# A minibinder against a rhodanese domain

The target was a rhodanese domain-containing protein from a Candidatus Kaiserbacteria bacterium.

Target sequence: MFGFSLSPKEVSVKEAFEKIGADGHILLDVRTPGEVREVCVAGSKNISLELLENALEDLRGYTSIHVLCRSGSRSAYATQILHSNGITQAKNVAGGMIAWQQESLPTTRG

Starting binder, a helical design of 66 residues: SRLERRVARYYRERYRELLRQYPDPDEAGRVLMREFIRAYPSSDKLLELVYQVGREVLAEYRRANQ

Computed backbone of the complex, before any changes:
Amino acid sequence: MFGFSLSPKEVSVKEAFEKIGADGHILLDVRTPGEVREVCVAGSKNISLELLENALEDLRGYTSIHVLCRSGSRSAYATQILHSNGITQAKNVAGGMIAWQQESLPTTRG
Amino acid sequence: SRLERRVARYYRERYRELLRQYPDPDEAGRVLMREFIRAYPSSDKLLELVYQVGREVLAEYRRANQ
Repeated sequence: MFGFSLSPKEVSVKEAFEKIGADGHILLDVRTPGEVREVCVAGSKNISLELLENALEDLRGYTSIHVLCRSGSRSAYATQILHSNGITQAKNVAGGMIAWQQESLPTTRG
Repeated sequence: SRLERRVARYYRERYRELLRQYPDPDEAGRVLMREFIRAYPSSDKLLELVYQVGREVLAEYRRANQ
């Protein structure tokens, strides 16, 4: 049920970083392409929030999905969309790219 | 801010309109958010604001329709 709540299941940026490259796992960056070009996480896949519903069938095949945006709000919304479409394994990366950079985790350009 | 007040006012009225058009308030909410994301694809602050507006409008709708 769509109730306008941003209280998704979450993982920390450290947990998200440690999971990159694991079998059946995707780090999904829902920011705009422009944001990703400026800074992003190596090994992440960019599917902007506007295009997310077009990618649901591709995403169903992953056993683990961590969803990332700038501050955590767009990715919380994205996580809710995935959950409402039966992709309940998706978890939000708490604090997004801001927390990623605060923890000095690696970044690259997209 | 002036932009936040304008966005809140617009999406409040828009959600009321959509709730009149869709029998299912969940579908109206999904339509609202699709429209918002197209207009403001990179704003976490405005997304949080529109979510708050959505909660308020949905609550008033449910009271009126018990």

The site on the target combined hydrophobic N-terminal residues (F2, F4, L6), an acidic helix (E50, E53, beside L49), a helix bearing S73, R74 and Y77, and nearby loops. All structures were computed, and every effect on binding is a prediction drawn from them, not a measurement.

## The helical face

The first substitution, L47->F, replaced a leucine in binder helix 3 that rested against target R74. With it in the binder, predicted affinity rose sharply. The ring kept R74 and also reached target S73 and Y77, probably covering that helix more fully than leucine could. Elsewhere, binder D44 gained a salt bridge to target R70. This variant became the working design.

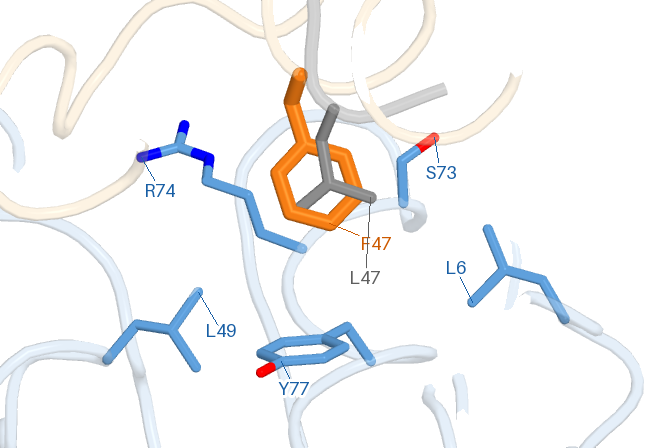
L47->F, with the old side chain in gray, the new one in orange, and target L6, L49, S73, R74 and Y77 in blue. The close-ups each come from a single predicted structure, whose polar contacts are dashed; a bond that most other predictions lack is treated as absent in the text.

In binder helix 2, R30 only grazed target F2 and Y77. Carrying R30->F, the binder was predicted to be weaker than the working design. The ring lay against target F2 and I81, but the salt bridges from binder R34 and R38 to target E53 and E50 disappeared. The added packing apparently did not repay that loss.

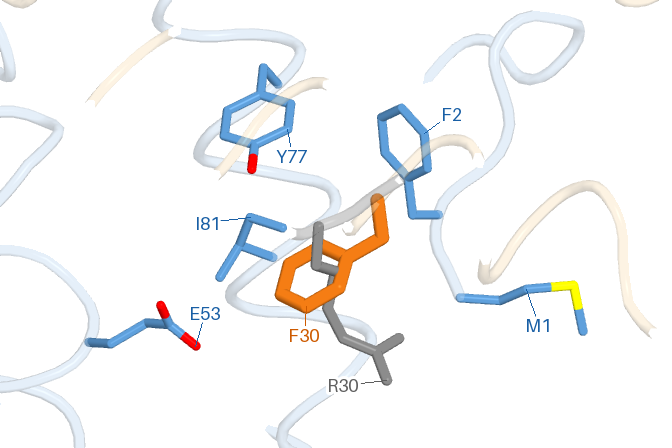
R30->F beside target M1, F2, E53, Y77 and I81.

Binder R55, in helix 3, touched target F4 and hydrogen-bonded to its backbone. According to the structural model, R55->F left binding essentially unaffected. The ring kept the contact without the hydrogen bond, suggesting that this bond was dispensable. The working design retained arginine.

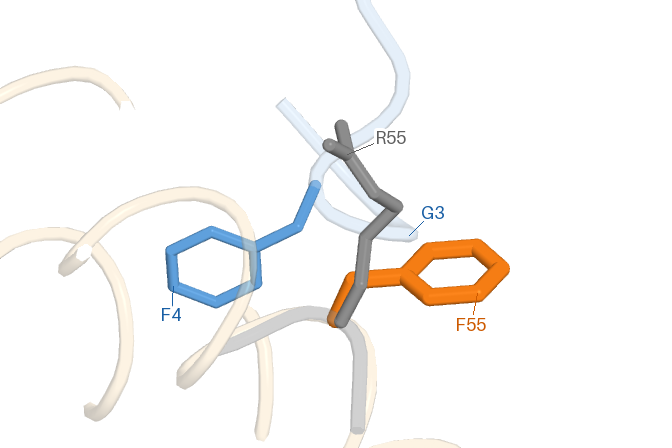
R55->F beside target G3 and F4.

## The loop and its flanking helices

P41, in the loop between binder helices 2 and 3, sat against target T32 while its backbone hydrogen-bonded to target R74. Under P41->T, modelled binding was far worse. Threonine merely brushed target T32, E50 and R74, and the hydrogen bond was gone. Proline restricts backbone rotation and may have held the loop in a shape that suited the site.

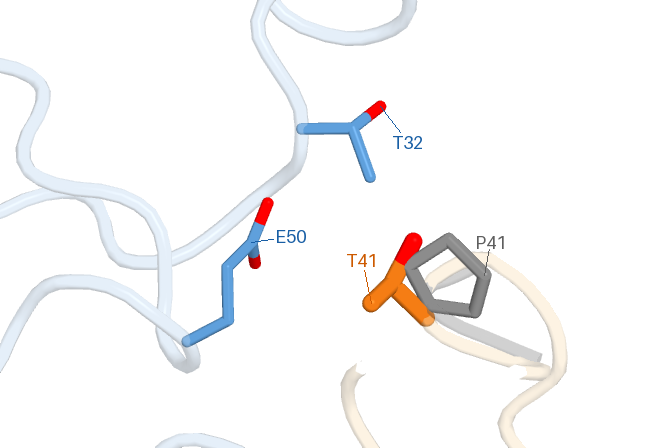
P41->T beside target T32 and E50.

The F47->G variant removed the binder ring that lay across target S73, R74 and Y77. It was computed to be much the weaker binder. It could not be placed reliably on the target, so its contacts were unknown. Glycine offers no side chain for packing and tends to destabilize helices, and either could have mattered.

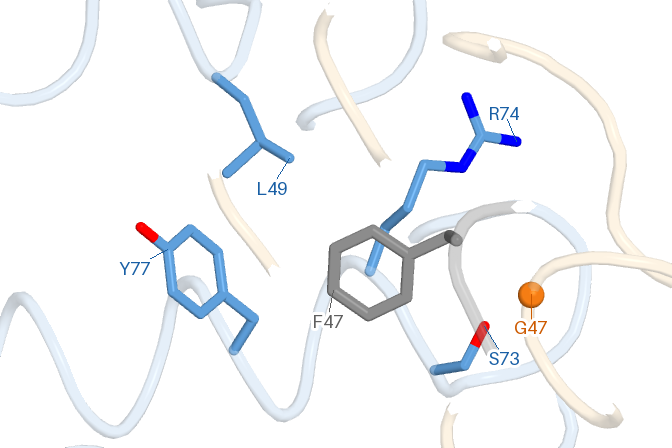
F47->G with target L49, S73, R74 and Y77.

Binding was evaluated for G54->M, at a position in binder helix 3 that scarcely reached target F4. The substitution hurt predicted binding. Methionine met target F2, but binder Y15 and L32 both lost contact with target F4. The added bulk probably disturbed the seating of the target's N-terminal segment.

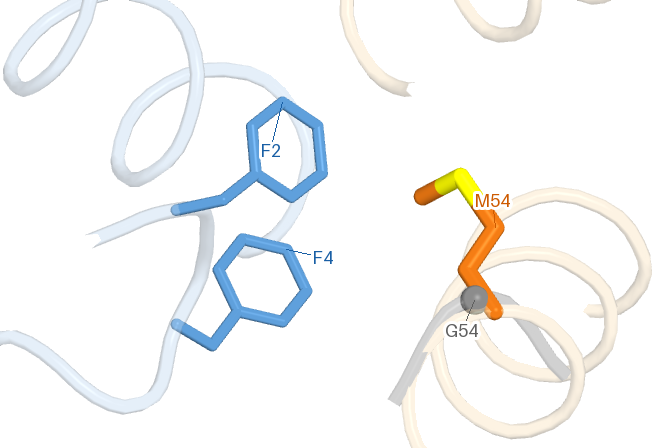
G54->M beside target F2 and F4.

M33, in binder helix 2, lay against both target F4 and Y77. When M33->I was introduced, predicted affinity fell steeply. Isoleucine kept Y77 but exchanged F4 for target F2, and binder Y15 made the same switch. Methionine's longer, unbranched chain seemed better able to span F4 and Y77.

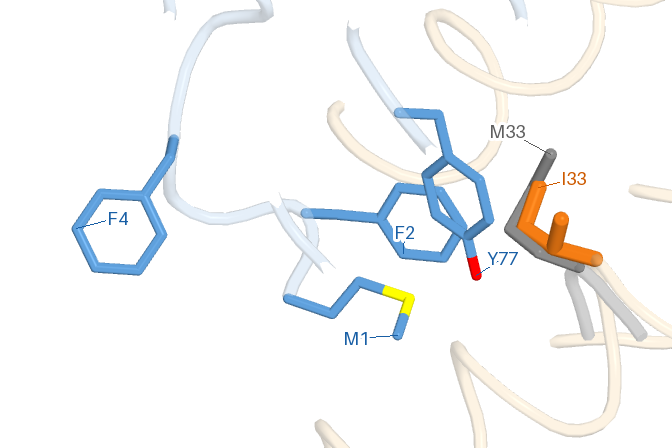
M33->I among target M1, F2, F4 and Y77.

P41->E replaced the loop proline that engaged target T32 and R74. Carrying it, the binder was expected to be far weaker than the working design. Glutamate preserved both the T32 contact and the backbone hydrogen bond, but brought a negative charge close to target E50. Repulsion may have compounded the loss of proline's rigidity.

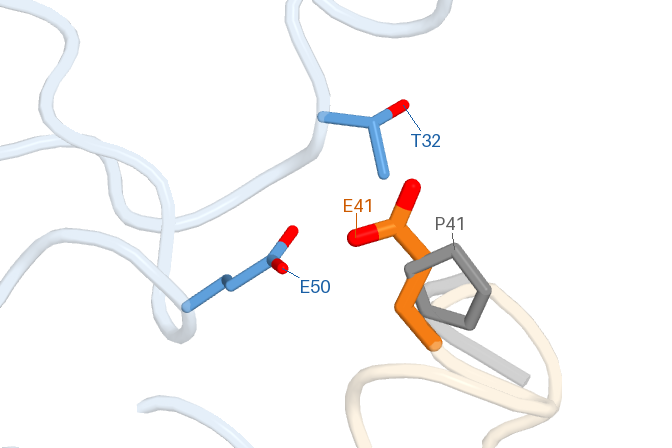
P41->E beside target T32 and E50.

The next residue in the binder loop, S42, touched target E35. In the model, S42->T decreased binding. Threonine contacted target T32 instead, while binder P41 lost T32 and binder R38 lost its salt bridge to target E50. The extra methyl group may have shifted how the loop sat.

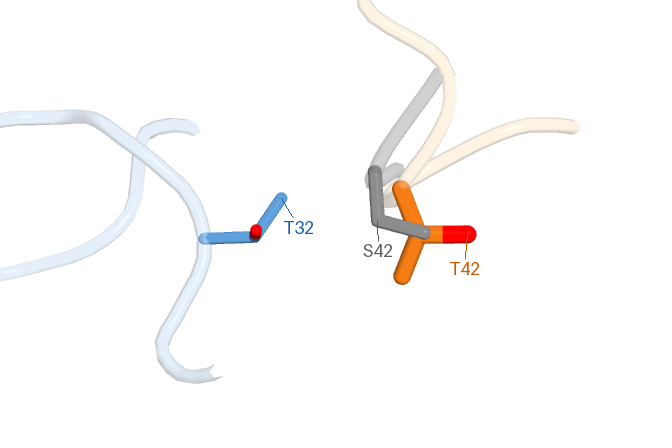
S42->T near target T32, with the old binder laid onto the new pose.

## Hydrophobic and polar contacts along the helices

L32, in binder helix 2, packed against target F4. Under L32->A, computed binding was much worse. Alanine made only a glancing contact with target F2, and neighbouring binder M33 also lost F4. Leucine's bulk probably helped form the hydrophobic surface that received the F4 ring.

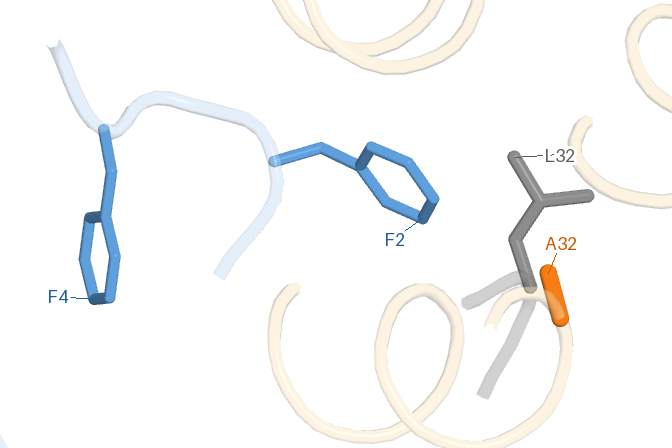
L32->A beside target F2 and F4.

The R38->Y variant replaced the helix 2 arginine that paired with target E50. It was predicted to be the weaker binder. Tyrosine found no lasting contact with the target and, being uncharged, could not replace the salt bridge. A new bridge from binder R30 to target E53 was apparently not enough to compensate.

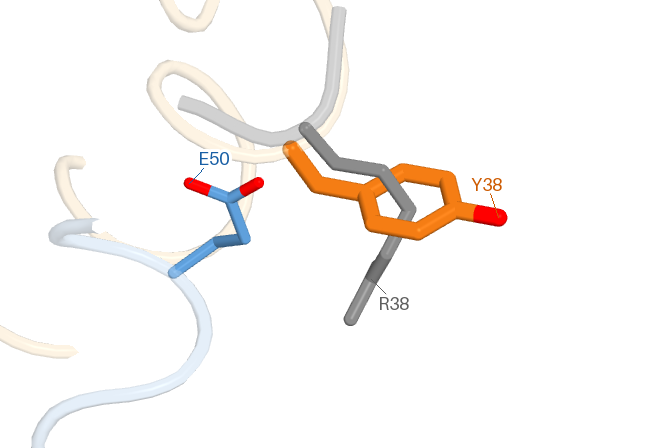
R38->Y near target E50.

Binding was next evaluated for E48->Y, at a helix 3 glutamate that touched and hydrogen-bonded to target S73. The substitution hurt modelled binding badly. Tyrosine had no steady partner on the target, and other contacts were unchanged. The likely cause was therefore local: a carboxylate accepts a hydrogen bond from serine readily, and the bulky ring did not reproduce it.

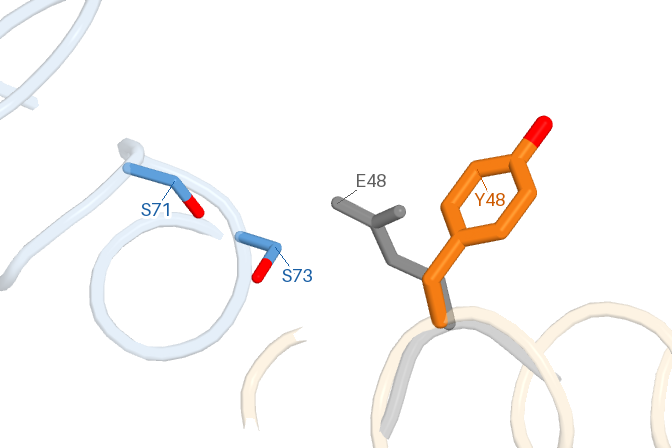
E48->Y near target S71 and S73.

## Either end of helix 2

Binder D26, early in helix 2, touched target F2 and hydrogen-bonded to the backbone of target G3. With D26->S in the binder, predicted affinity held about level. Serine still touched F2 and bonded to the F2 backbone instead, so a small polar residue seemed sufficient, with or without charge. The working design kept aspartate.

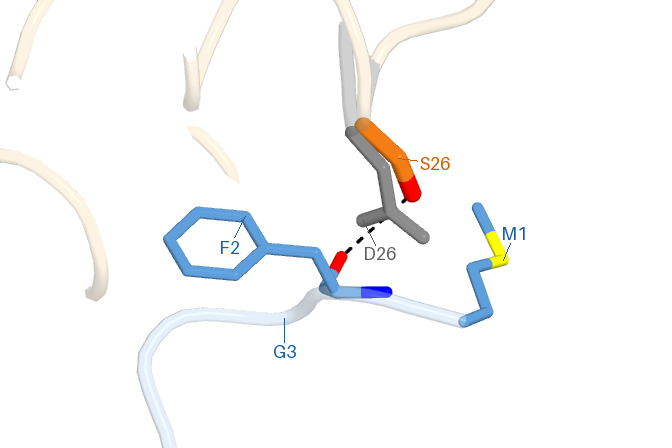
D26->S beside target M1, F2 and G3.

Beyond the helix's other end, P41->W put tryptophan where proline had met target T32 and R74. Carrying it, the binder was predicted to be much weaker than the working design. Tryptophan made no persistent target contact, and binder R38 and S42 lost target E50 and E35, respectively. Small, charged and aromatic replacements had all fared poorly, pointing to proline's compact, constrained shape as the useful feature.

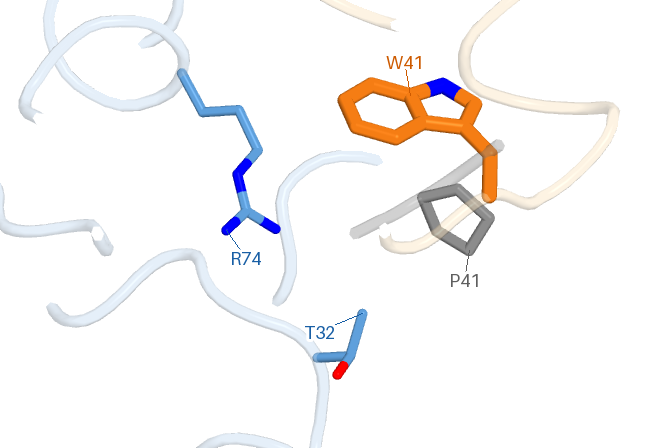
P41->W near target T32 and R74.

## Around target Y77

F47->Q exchanged the binder ring on target S73, R74 and Y77 for a polar amide. According to the structural model, it greatly decreased binding. No trustworthy bound arrangement emerged, so contacts could not explain the result. Together with leucine and glycine, glutamine suggested that this position needed a broad hydrophobic surface.

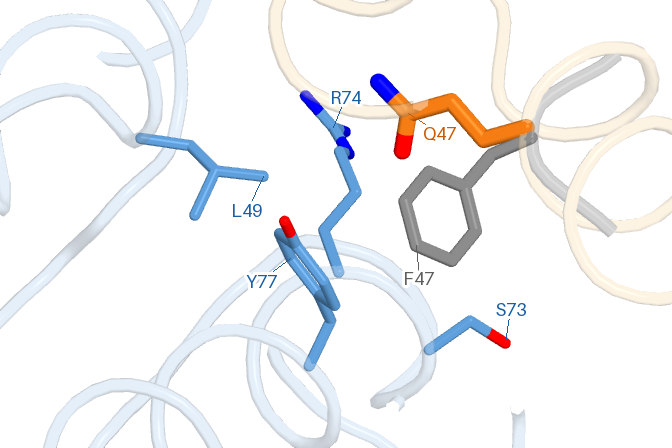
F47->Q with target L49, S73, R74 and Y77, the variant laid onto the earlier design's pose.

I37, in binder helix 2, nestled against target L49, E50 and Y77. Under I37->L, predicted binding was worse. Leucine kept L49 and Y77 but lost E50, and binder R38 lost its salt bridge to that same glutamate. Because the two side chains are isomers, the position of the branch probably made the difference.

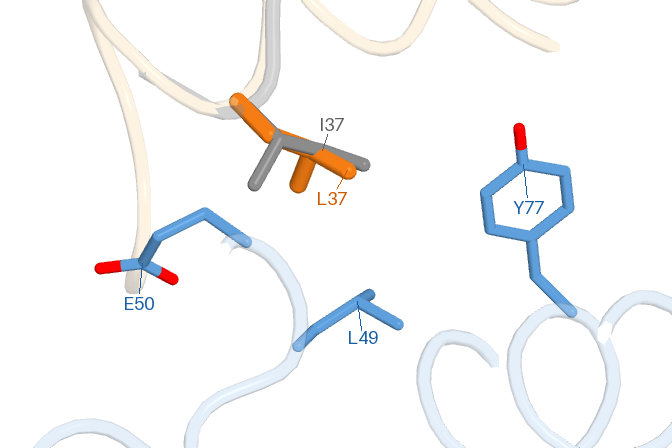
I37->L beside target L49, E50 and Y77.

The Y51->I variant replaced a helix 3 tyrosine that touched target F4, S5, L6 and Y77 and hydrogen-bonded to target Q80 and the S5 backbone. It was predicted to be the stronger binder, and it became the working design. Isoleucine contacted only F4 and L6, and binder R55 no longer packed against F4, so the contacts alone did not explain the gain. A compact aliphatic chain may have suited this hydrophobic patch without the cost of stripping water from a hydroxyl.

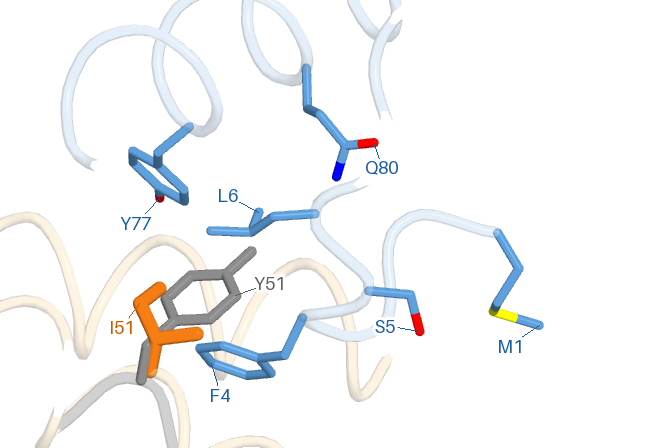
Y51->I among target M1, F4, S5, L6, Y77 and Q80.

## The whole interface

The best design carried L47->F and Y51->I. It was predicted to bind far better than the starting binder, and its interface was modelled with confidence.

Final sequence: SRLERRVARYYRERYRELLRQYPDPDEAGRVLMREFIRAYPSSDKLFELVIQVGREVLAEYRRANQ

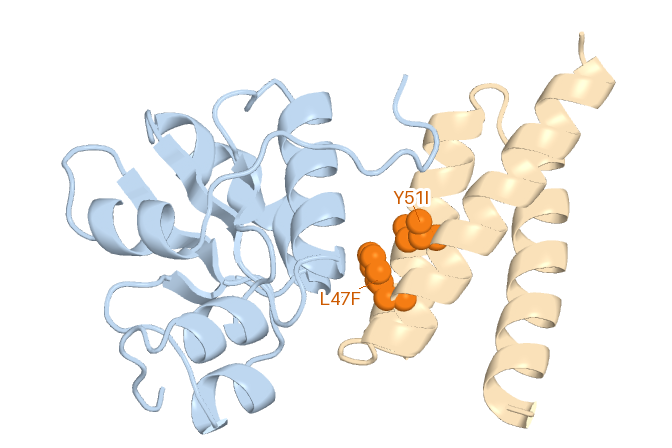
The final complex, with the target in pale blue, the binder in pale orange, and the side chains from L47->F and Y51->I as orange spheres.

The predictions favored a closely fitted hydrophobic face on the binder. It had phenylalanine at 47 against target L49, S73, R74 and Y77, methionine at 33 spanning target F4 and Y77, and isoleucines at 37 (on target L49, E50 and Y77) and 51 (on target F4 and L6). Leucine at 32 and glycine at 54 were preferred near the target's N-terminal segment, as were proline at 41 and serine at 42 in the loop.

Around that face, they favored complementary polar groups: binder E48 at target S73, and binder R38 at target E50. Binder R34 and D44 also formed salt bridges, though neither was varied, while positions 26 and 55 tolerated the substitutions tried. The predictions argued against a small or polar residue at 47, replacing P41, trimming L32, adding bulk at 42 or 54, altering the branching at 33 or 37, and trading the charges at 30, 38 or 48 for aromatic rings.